Mutations in a nanobody designed against a Vibrio DUF3293 domain-containing protein

Target, a DUF3293 domain-containing protein from Vibrio: MAIDSDLWQAYCDPYFRFERQLMCSQFAIITAWNPKSIWLSKSDNDRNNQHLAQEVSHTCWCGVQVGNKDFTWFEESFAVQISQHEALELGRKYQQNAIYYVEGERLFLLSCLEEQSKVALGNWRSRCR

Starting nanobody (both chains are numbered sequentially): QVQLQESGGGLVQPGGSLRLSCSASGSVDGINIMGWYRQALGKQRELVANISYSGSAKYIDSVKGRFTISRDNAKNMVYLQMNSLKPEDTAVYFCNAQKFLKFKPDETKDYWGQGTQVTVSS

Predicted complex (target, then binder):
């Protein structure tokens, strides 16, 4: 099954507000908010994120908001120093359609679905606000 | 790409009942709202009822108390139980699904079924 093309295109234009800088060259950006792209209440979303935070508690991580350019819409997310494979497993566990992964200066969008699509989105720092 | 297929329409006498069903298939993630609209001959399509993923339902005044919308998220189904049918309920009934897009909160996508005829006549 593939991600809906309109959703995929929307995922291709993310912006980030990091809680603090991660001191690593490779990390994932994942959330437990809005599983299956169903918009839940903030309290339900925060509860889901509490579970995700527990699972990554032994890693190097920080909070990051992922949203549109003016942050009129965003999800509370985690930047986590884990492998791409582990990040995809977490994304699937929390019913996310996609996650982001950073390798050096390069940002990637990765599908958590069976088609395993991957697209380069250019420099991740240019999307930080 | 959401495909919607309605069933359950037909001819019924005033005071009778019908139950409409609609199944969603394809890329069903992100379907936040499902609902029913109707279009009578010579009129614009109008909302009848809709229901959120969590089960919060809304109805137009003319059907309150007579129609009940429900949703089965596991099966991607929405239902409209229509009781105490009146001739003015005669219309083509369309299933609707609304996808909310992350990053683009003002750009909901609507998907429509082909419609099913409901005729209330003696």
């Amino acid at each position: 099954m593939a991600i809906d093309s309109d959703l995929w295109q929307a995922y291709c234009d993310p912006y980030f507000r990091f809680e603090r800088q991660l001191m690593c060259s490779q990390f994932a950006i994942i959330t437990a908010w809005n599983p299956k792209s169903i918009w839940l209440s903030k309290s339900d979303n925060d509860r889901n994120n509490q579970h995700l935070a527990q699972e990554v508690s032994h890693t190097c991580w920080c909070g990051v908001q992922v949203g549109n350019k003016d942050f009129t819409w965003f999800e509370e997310s985690f930047a986590v120093q884990i492998s791409q494979h582990e990040a995809l497993e977490l994304g699937r566990k929390y019913q996310q359609n996609a996650i982001y992964y950073v390798e050096g200066e390069r940002l990637f969008l990765l599908s958590c679905l069976e088609e395993q699509s991957k697209v380069a989105l250019g420099n991740w720092r240019s999307r930080c606000r | 790409q959401v495909q919607l297929q309605e069933s359950g329409g037909g001819l019924v006498q005033p005071g009778g009942s019908l139950r409409l069903s609609c199944s969603a298939s394809g890329s069903v993630d992100g379907i936040n709202i499902m609902g029913w609209y109707r279009q009578a001959l010579g009129k614009q399509r109008e909302l009848v009822a809709n229901i959120s993923y969590s089960g919060s339902a809304k109805y137009i005044d003319s059907v309150k108390g007579r129609f009940t919308i429900s949703r089965d998220n596991a099966k991607n189904m929405v239902y409209l139980q229509m009781n105490s049918l009146k001739p003015e309920d005669t219309a083509v009934y369309f299933c609707n699904a609304q996808k909310f897009l992350k990053f683009k909160p003002d750009e909901t996508k609507d998907y429509w079924g082909q419609g099913t005829q409901v005729t209330v006549s003696s």

All structures and mutational effects described here are computed predictions, not experimental measurements.

Mutant 1. The mutation Phe103 to Ile alters CDR3 of the starting nanobody, which serves as the initial reference. Phe103 lies among target residues Ala10, Tyr11, Pro14, Val66, Gly67, Asn68 and Trp73, and its backbone hydrogen-bonds to Asn68. The mutant underperforms in silico by a wide margin and is discarded. It cannot be placed reliably on the target, so its contacts are unknown. In this sequence, the smaller, branched side chain may be unable to anchor the loop as the ring does.

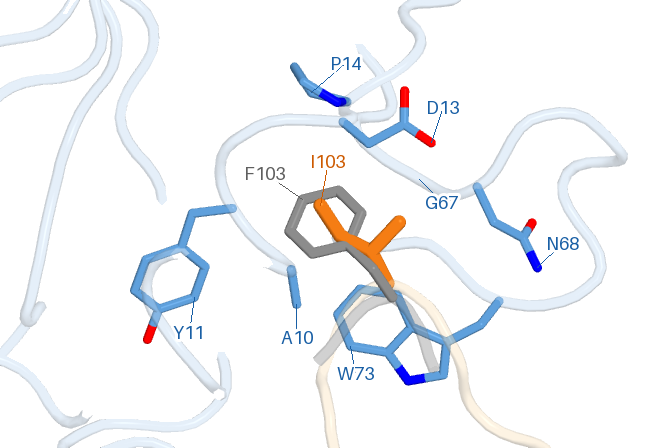
Phe103 to Ile, with the old side chain in gray, the new one in orange and target residues including Tyr11, Pro14, Asn68 and Trp73 in blue. Dashes in these pictures mark polar contacts in a single prediction; only those that persist from model to model count as bonds in the text.

Mutant 2. Tyr53 to Phe removes the hydroxyl from a CDR2 ring that rests against target Ile38. Predicted affinity is lower, and the reference stands. Phe53 still meets Ile38, while nanobody Asp29 loses contact with target Lys36. The hydroxyl has no evident hydrogen-bond partner on the target, so the cost may be indirect, through a shift in neighboring CDR1.

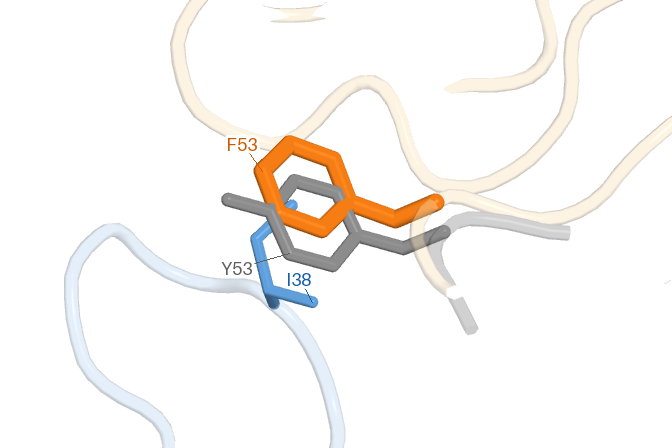
Tyr53 to Phe beside target Ile38.

Mutant 3. Ser27 to Gly deletes a small CDR1 side chain that touches target Asp4. The mutant performs about as well as the reference in silico and is not adopted. Gly27 only grazes Asp4, which suggests that the serine contact contributes little.

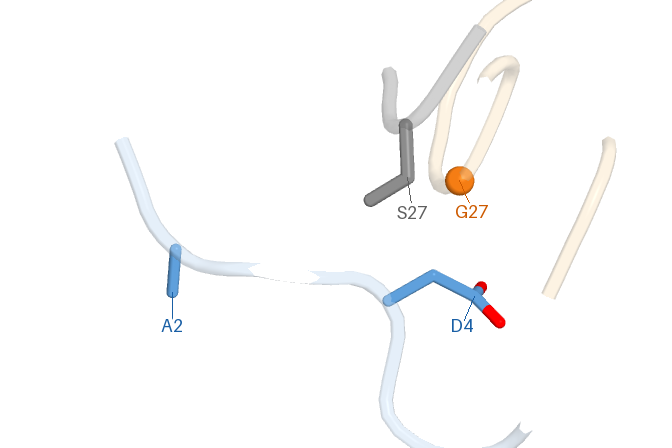
Ser27 to Gly near target Ala2 and Asp4.

Mutant 4. Lys109 to Pro replaces a CDR3 residue that lies against Asp6 in a target helix and forms a salt bridge with it. This mutant underperforms the reference in silico, so lysine stays. Pro109 scarcely reaches Asp6. Nanobody Asp29 also parts from target Lys36, and the Phe103 backbone loses its hydrogen bond to target Asn68. Removing the charge may matter, but these distant losses suggest that proline also distorts the loop.

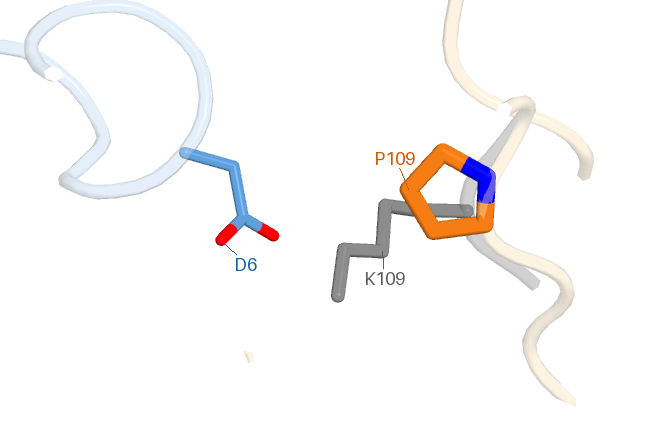
Lys109 to Pro opposite target Asp6.

Mutant 5. Lys99 to Arg exchanges one basic residue for another near the start of CDR3, where the lysine forms a salt bridge with target Asp4. Predicted affinity is higher, and the mutant becomes the reference. Arg99 keeps the salt bridge and adds close contact with Asp4 and target Leu7. Its longer side chain and flat guanidinium group probably cover this surface more fully while still pairing with the acid. The gain comes even though nanobody Lys109 loses its salt bridge to target Asp6.

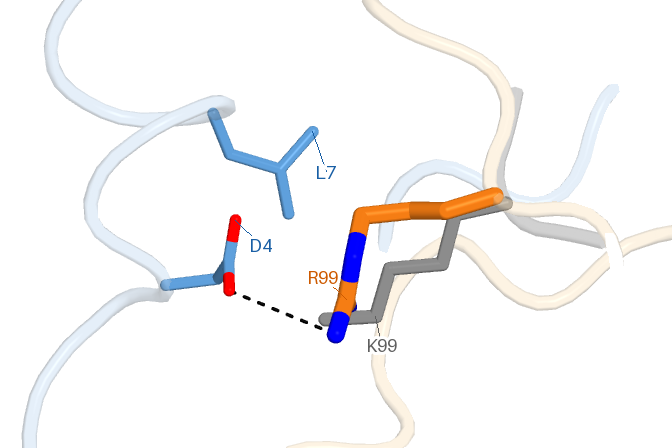
Lys99 to Arg with target Asp4 and Leu7.

Mutant 6. Gly30 to Ala adds a methyl group in CDR1, at a point where the nanobody backbone hydrogen-bonds to the backbone of target Lys36. The result is a much lower predicted affinity, and glycine is retained. Ala30 touches target Leu7 and Ser37, but the backbone bond is gone. Nanobody Gln1 also loses its hydrogen bond to target Asp4 and Arg99 leaves Leu7, although Lys109 regains its salt bridge. Even a methyl group appears to prevent the close approach of the two main chains.

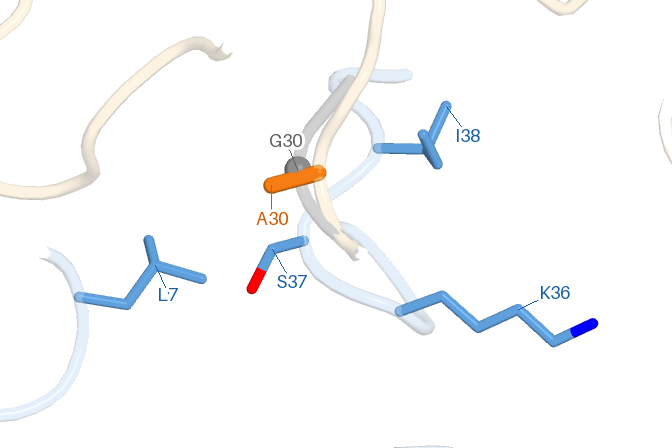
Gly30 to Ala among target Leu7, Lys36, Ser37 and Ile38.

Mutant 7. Gly30 to Ser places a small polar side chain at the same backbone contact with target Lys36. In silico, the mutant falls far below the reference and is set aside. Ser30 hydrogen-bonds to the Lys36 backbone and to target Asn97, but the pairing between main chains is again absent. Since a polar and a nonpolar substitute both do poorly, the position probably depends on glycine's lack of a side chain or on a backbone conformation that glycine adopts easily.

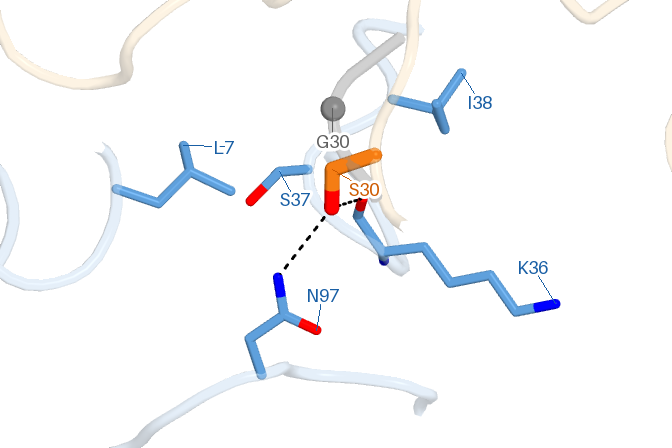
Gly30 to Ser near target Lys36, Ser37 and Asn97.

Mutant 8. Lys102 to Pro changes a central CDR3 residue that runs alongside target Tyr11, Trp73 and Glu75 and forms a salt bridge with Glu75. The mutant outperforms the reference in silico and replaces it, with Arg99 carried along. Pro102 gives up Glu75, keeps Tyr11 and Trp73, and reaches Leu7 and Ala10 on the target helix. Elsewhere, nanobody Lys109 gains contact with target Asp6, while Leu101 slips off Leu7. A compact nonpolar ring plausibly suits this hydrophobic patch better than a flexible, charged chain, and it may also stiffen the loop in a favorable shape.

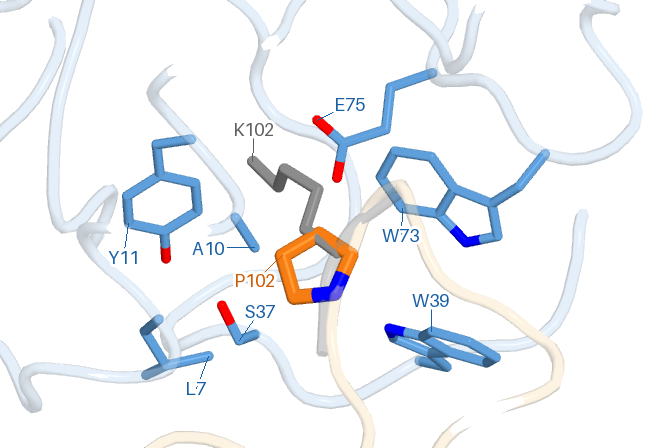
Lys102 to Pro with target residues including Leu7, Ala10, Tyr11, Trp73 and Glu75.

Mutant 9. Phe103 to Ile is now made in the reference containing Arg99 and Pro102. The phenylalanine contacts target Ala10, Tyr11, Pro14, Val66, Gly67, Asn68 and Trp73, with a backbone hydrogen bond to Asn68. Predicted affinity rises, making this the new reference. Ile103 loses Ala10, Val66 and the hydrogen bond, retains the other contacts and adds target Asp13. Nanobody Leu101 also returns to target Leu7. The reversal from mutant 1 shows that the effect depends on the surrounding sequence. Adjacent Pro102 may set the loop so that isoleucine fits, although its influence is not separated from that of Arg99.

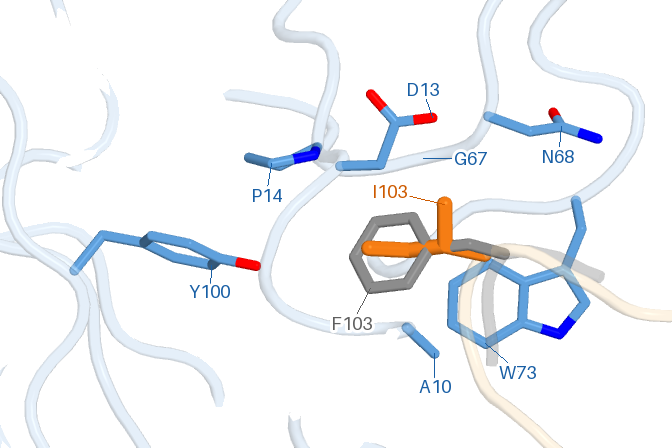
Phe103 to Ile with target residues including Asp13, Pro14, Gly67, Asn68 and Trp73.

Mutant 10. Leu101 to Glu puts an acidic group in place of a CDR3 side chain that sits against target Asp6 and Leu7. The mutant greatly underperforms in silico, and leucine is kept. No dependable binding mode emerges. Glutamate would likely weaken the nonpolar contact with Leu7 and bring negative charge close to target Asp4 and Asp6.

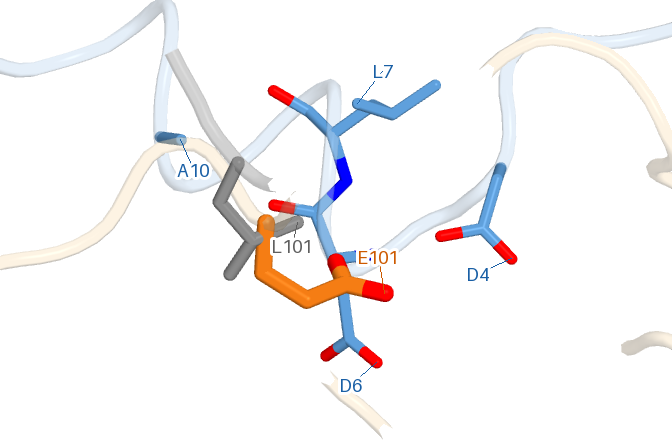
Leu101 to Glu, overlaid on the reference pose, with target Asp4, Asp6, Leu7 and Ala10.

Mutant 11. Asp29 to Val makes a CDR1 position nonpolar where the aspartate contacts target Lys36 and Asn97. Predicted affinity drops sharply, leaving the reference unchanged. Val29 makes only glancing contact with those residues and with target Leu7. Aspartate probably suits these polar neighbors better, even without a salt bridge in the model, and a branched residue might also disturb the backbone at Gly30.

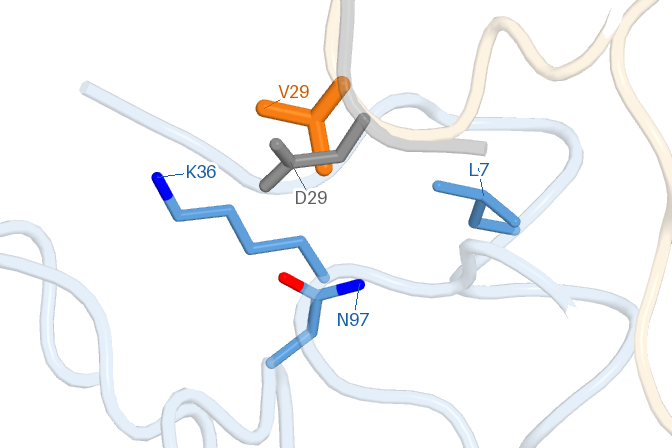
Asp29 to Val near target Leu7, Lys36 and Asn97.

Mutant 12. Pro105 to Arg replaces a CDR3 ring that leans on target Trp73. Relative to the reference, predicted affinity is far lower, so proline remains. Arg105 forms a salt bridge with target Asp70 but leaves Trp73. Nanobody Asp29 and Leu101 also lose their respective contacts with target Asn97 and Leu7. The new charge pair evidently does not compensate, perhaps because proline both covers the tryptophan and holds the loop in shape.

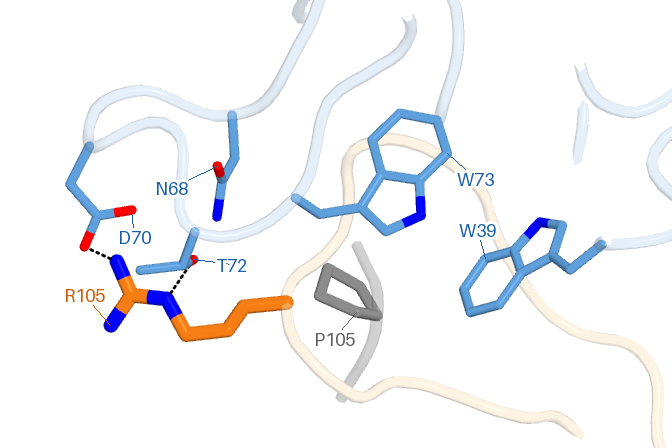
Pro105 to Arg with target residues including Trp39, Asp70 and Trp73.

Mutant 13. Gly26 to Trp introduces a large aromatic group at a CDR1 position that just brushes target Met1. The mutant underperforms in silico and is not carried forward. Trp26 finds no consistent partner on the target. The contacts do not explain the decline, though losing glycine may restrict the CDR1 backbone.

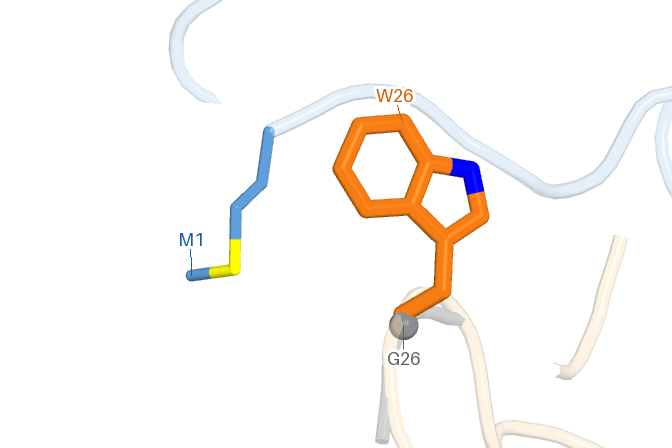
Gly26 to Trp near target Met1.

Mutant 14. Tyr111 to Arg adds a positive charge at the end of CDR3, where the tyrosine has only marginal contact with target Asp4 and Asp6. A large fall in predicted affinity follows, and tyrosine is retained. Despite the nearby acids, the model settles on no reliable placement. Such faint target contacts cannot account for the loss, so the ring may instead support the loop from within the nanobody.

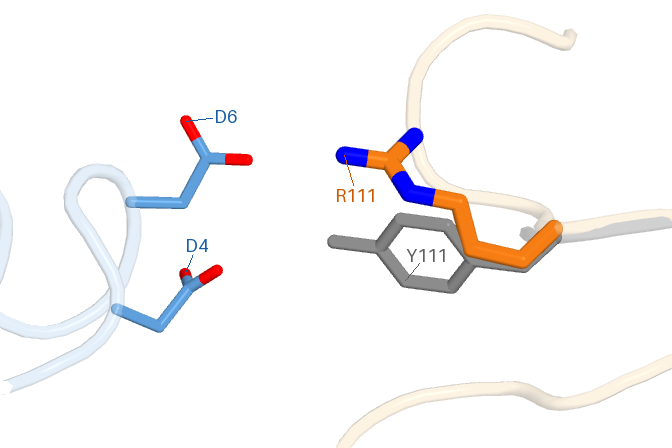
Tyr111 to Arg, overlaid on the reference pose, with target Asp4 and Asp6.

Mutant 15. Tyr53 to Phe is revisited with Arg99, Pro102 and Ile103 in place, and the tyrosine still lies against target Ile38. Predicted affinity is essentially unchanged, and the reference keeps Tyr53. Phe53 preserves the Ile38 contact, this time without the loss at nanobody Asp29 seen in mutant 2. The ring seems to supply the contact, while the hydroxyl matters little in this background.

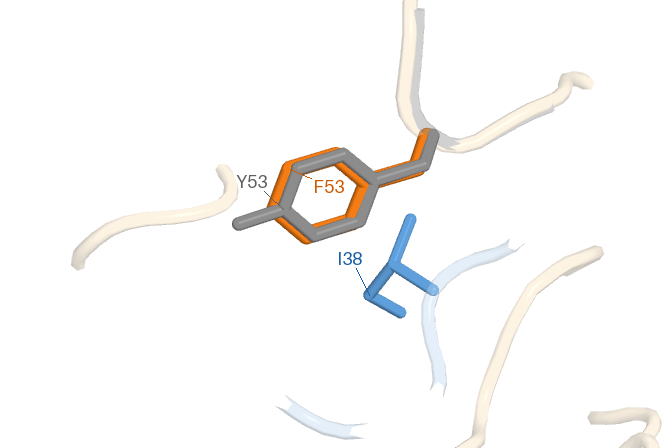
Tyr53 to Phe against target Ile38.

Mutant 16. Ile103 to Ala shortens the CDR3 side chain nestled among target Tyr11, Asp13, Pro14, Gly67, Asn68 and Trp73. The reference outperforms this mutant in silico and is retained. Ala103 touches only Asn68, to which it restores the backbone hydrogen bond. Nanobody Leu101 and Lys104 also separate from target Leu7 and Ala10, respectively. A methyl group probably leaves the pocket underfilled. Because this bond returns here and is absent with isoleucine, nonpolar filling appears to matter more.

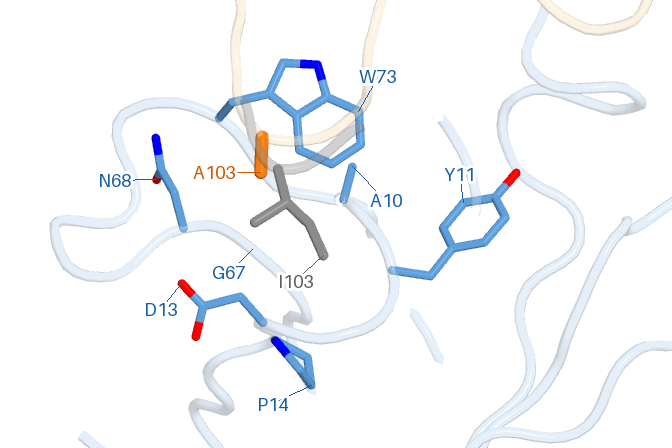
Ile103 to Ala among target residues including Tyr11, Pro14, Asn68 and Trp73.

Mutant 17. Phe100 to Ile swaps an aromatic CDR3 side chain in contact with target Trp39 for an aliphatic one. Predicted affinity is lower, and phenylalanine stays. Ile100 still touches Trp39, and nanobody Pro105 now does too. No lost contact explains the result, but a flat ring may fit the tryptophan better than a branched chain.

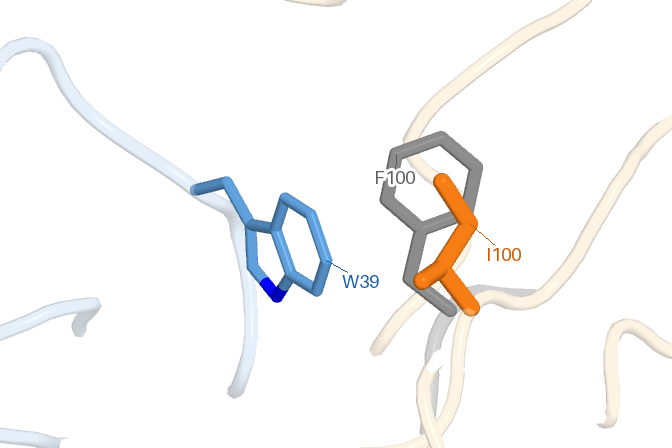
Phe100 to Ile beside target Trp39.

The best design overall is mutant 9, which combines Lys99 to Arg, Lys102 to Pro and Phe103 to Ile. It far outperforms the starting nanobody in silico, and its interface is predicted with confidence.

Final nanobody: QVQLQESGGGLVQPGGSLRLSCSASGSVDGINIMGWYRQALGKQRELVANISYSGSAKYIDSVKGRFTISRDNAKNMVYLQMNSLKPEDTAVYFCNAQRFLPIKPDETKDYWGQGTQVTVSS

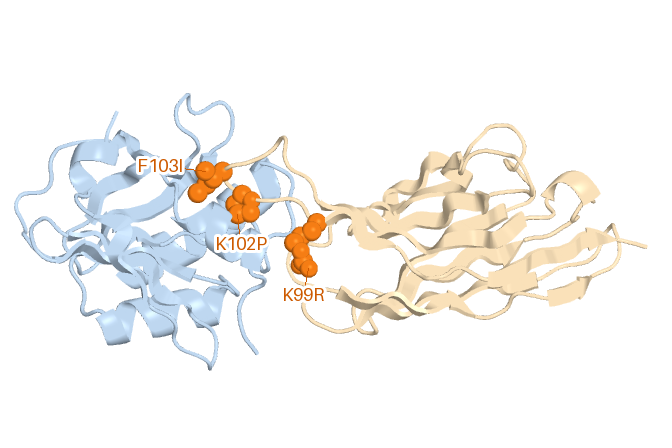
The final complex, with the target in pale blue, the nanobody in pale orange and the side chains that differ from the start as orange spheres.

The predictions favor a largely nonpolar CDR3 center against the target helix and the nearby tryptophans. On the nanobody, this means aromatic Phe100 against target Trp39, Leu101 against Leu7, Pro102 among Leu7, Ala10, Tyr11 and Trp73, and Pro105 against Trp73. Position 103 needs enough hydrophobic bulk for the pocket around target Tyr11, Pro14 and Trp73, with isoleucine preferred over phenylalanine only in the background containing Arg99 and Pro102. Target Asp4 and Asp6 are best met by the basic nanobody residues Arg99 and Lys109.

Along the target loop from Lys36 to Trp39, the models favor Gly30 for backbone pairing, polar Asp29 beside it and an aromatic ring at nanobody position 53 against Ile38. Nanobody Asn32 also hydrogen-bonds to the backbone of this loop, though its importance is untested. The changes to avoid in the nanobody are a side chain at position 30, an acid at 101, valine at 29, bulk at 26, proline at 109, and arginine in place of Pro105 or Tyr111. Against this target, a close fit and a well-supported loop are predicted to count for more than an added salt bridge or hydrogen bond.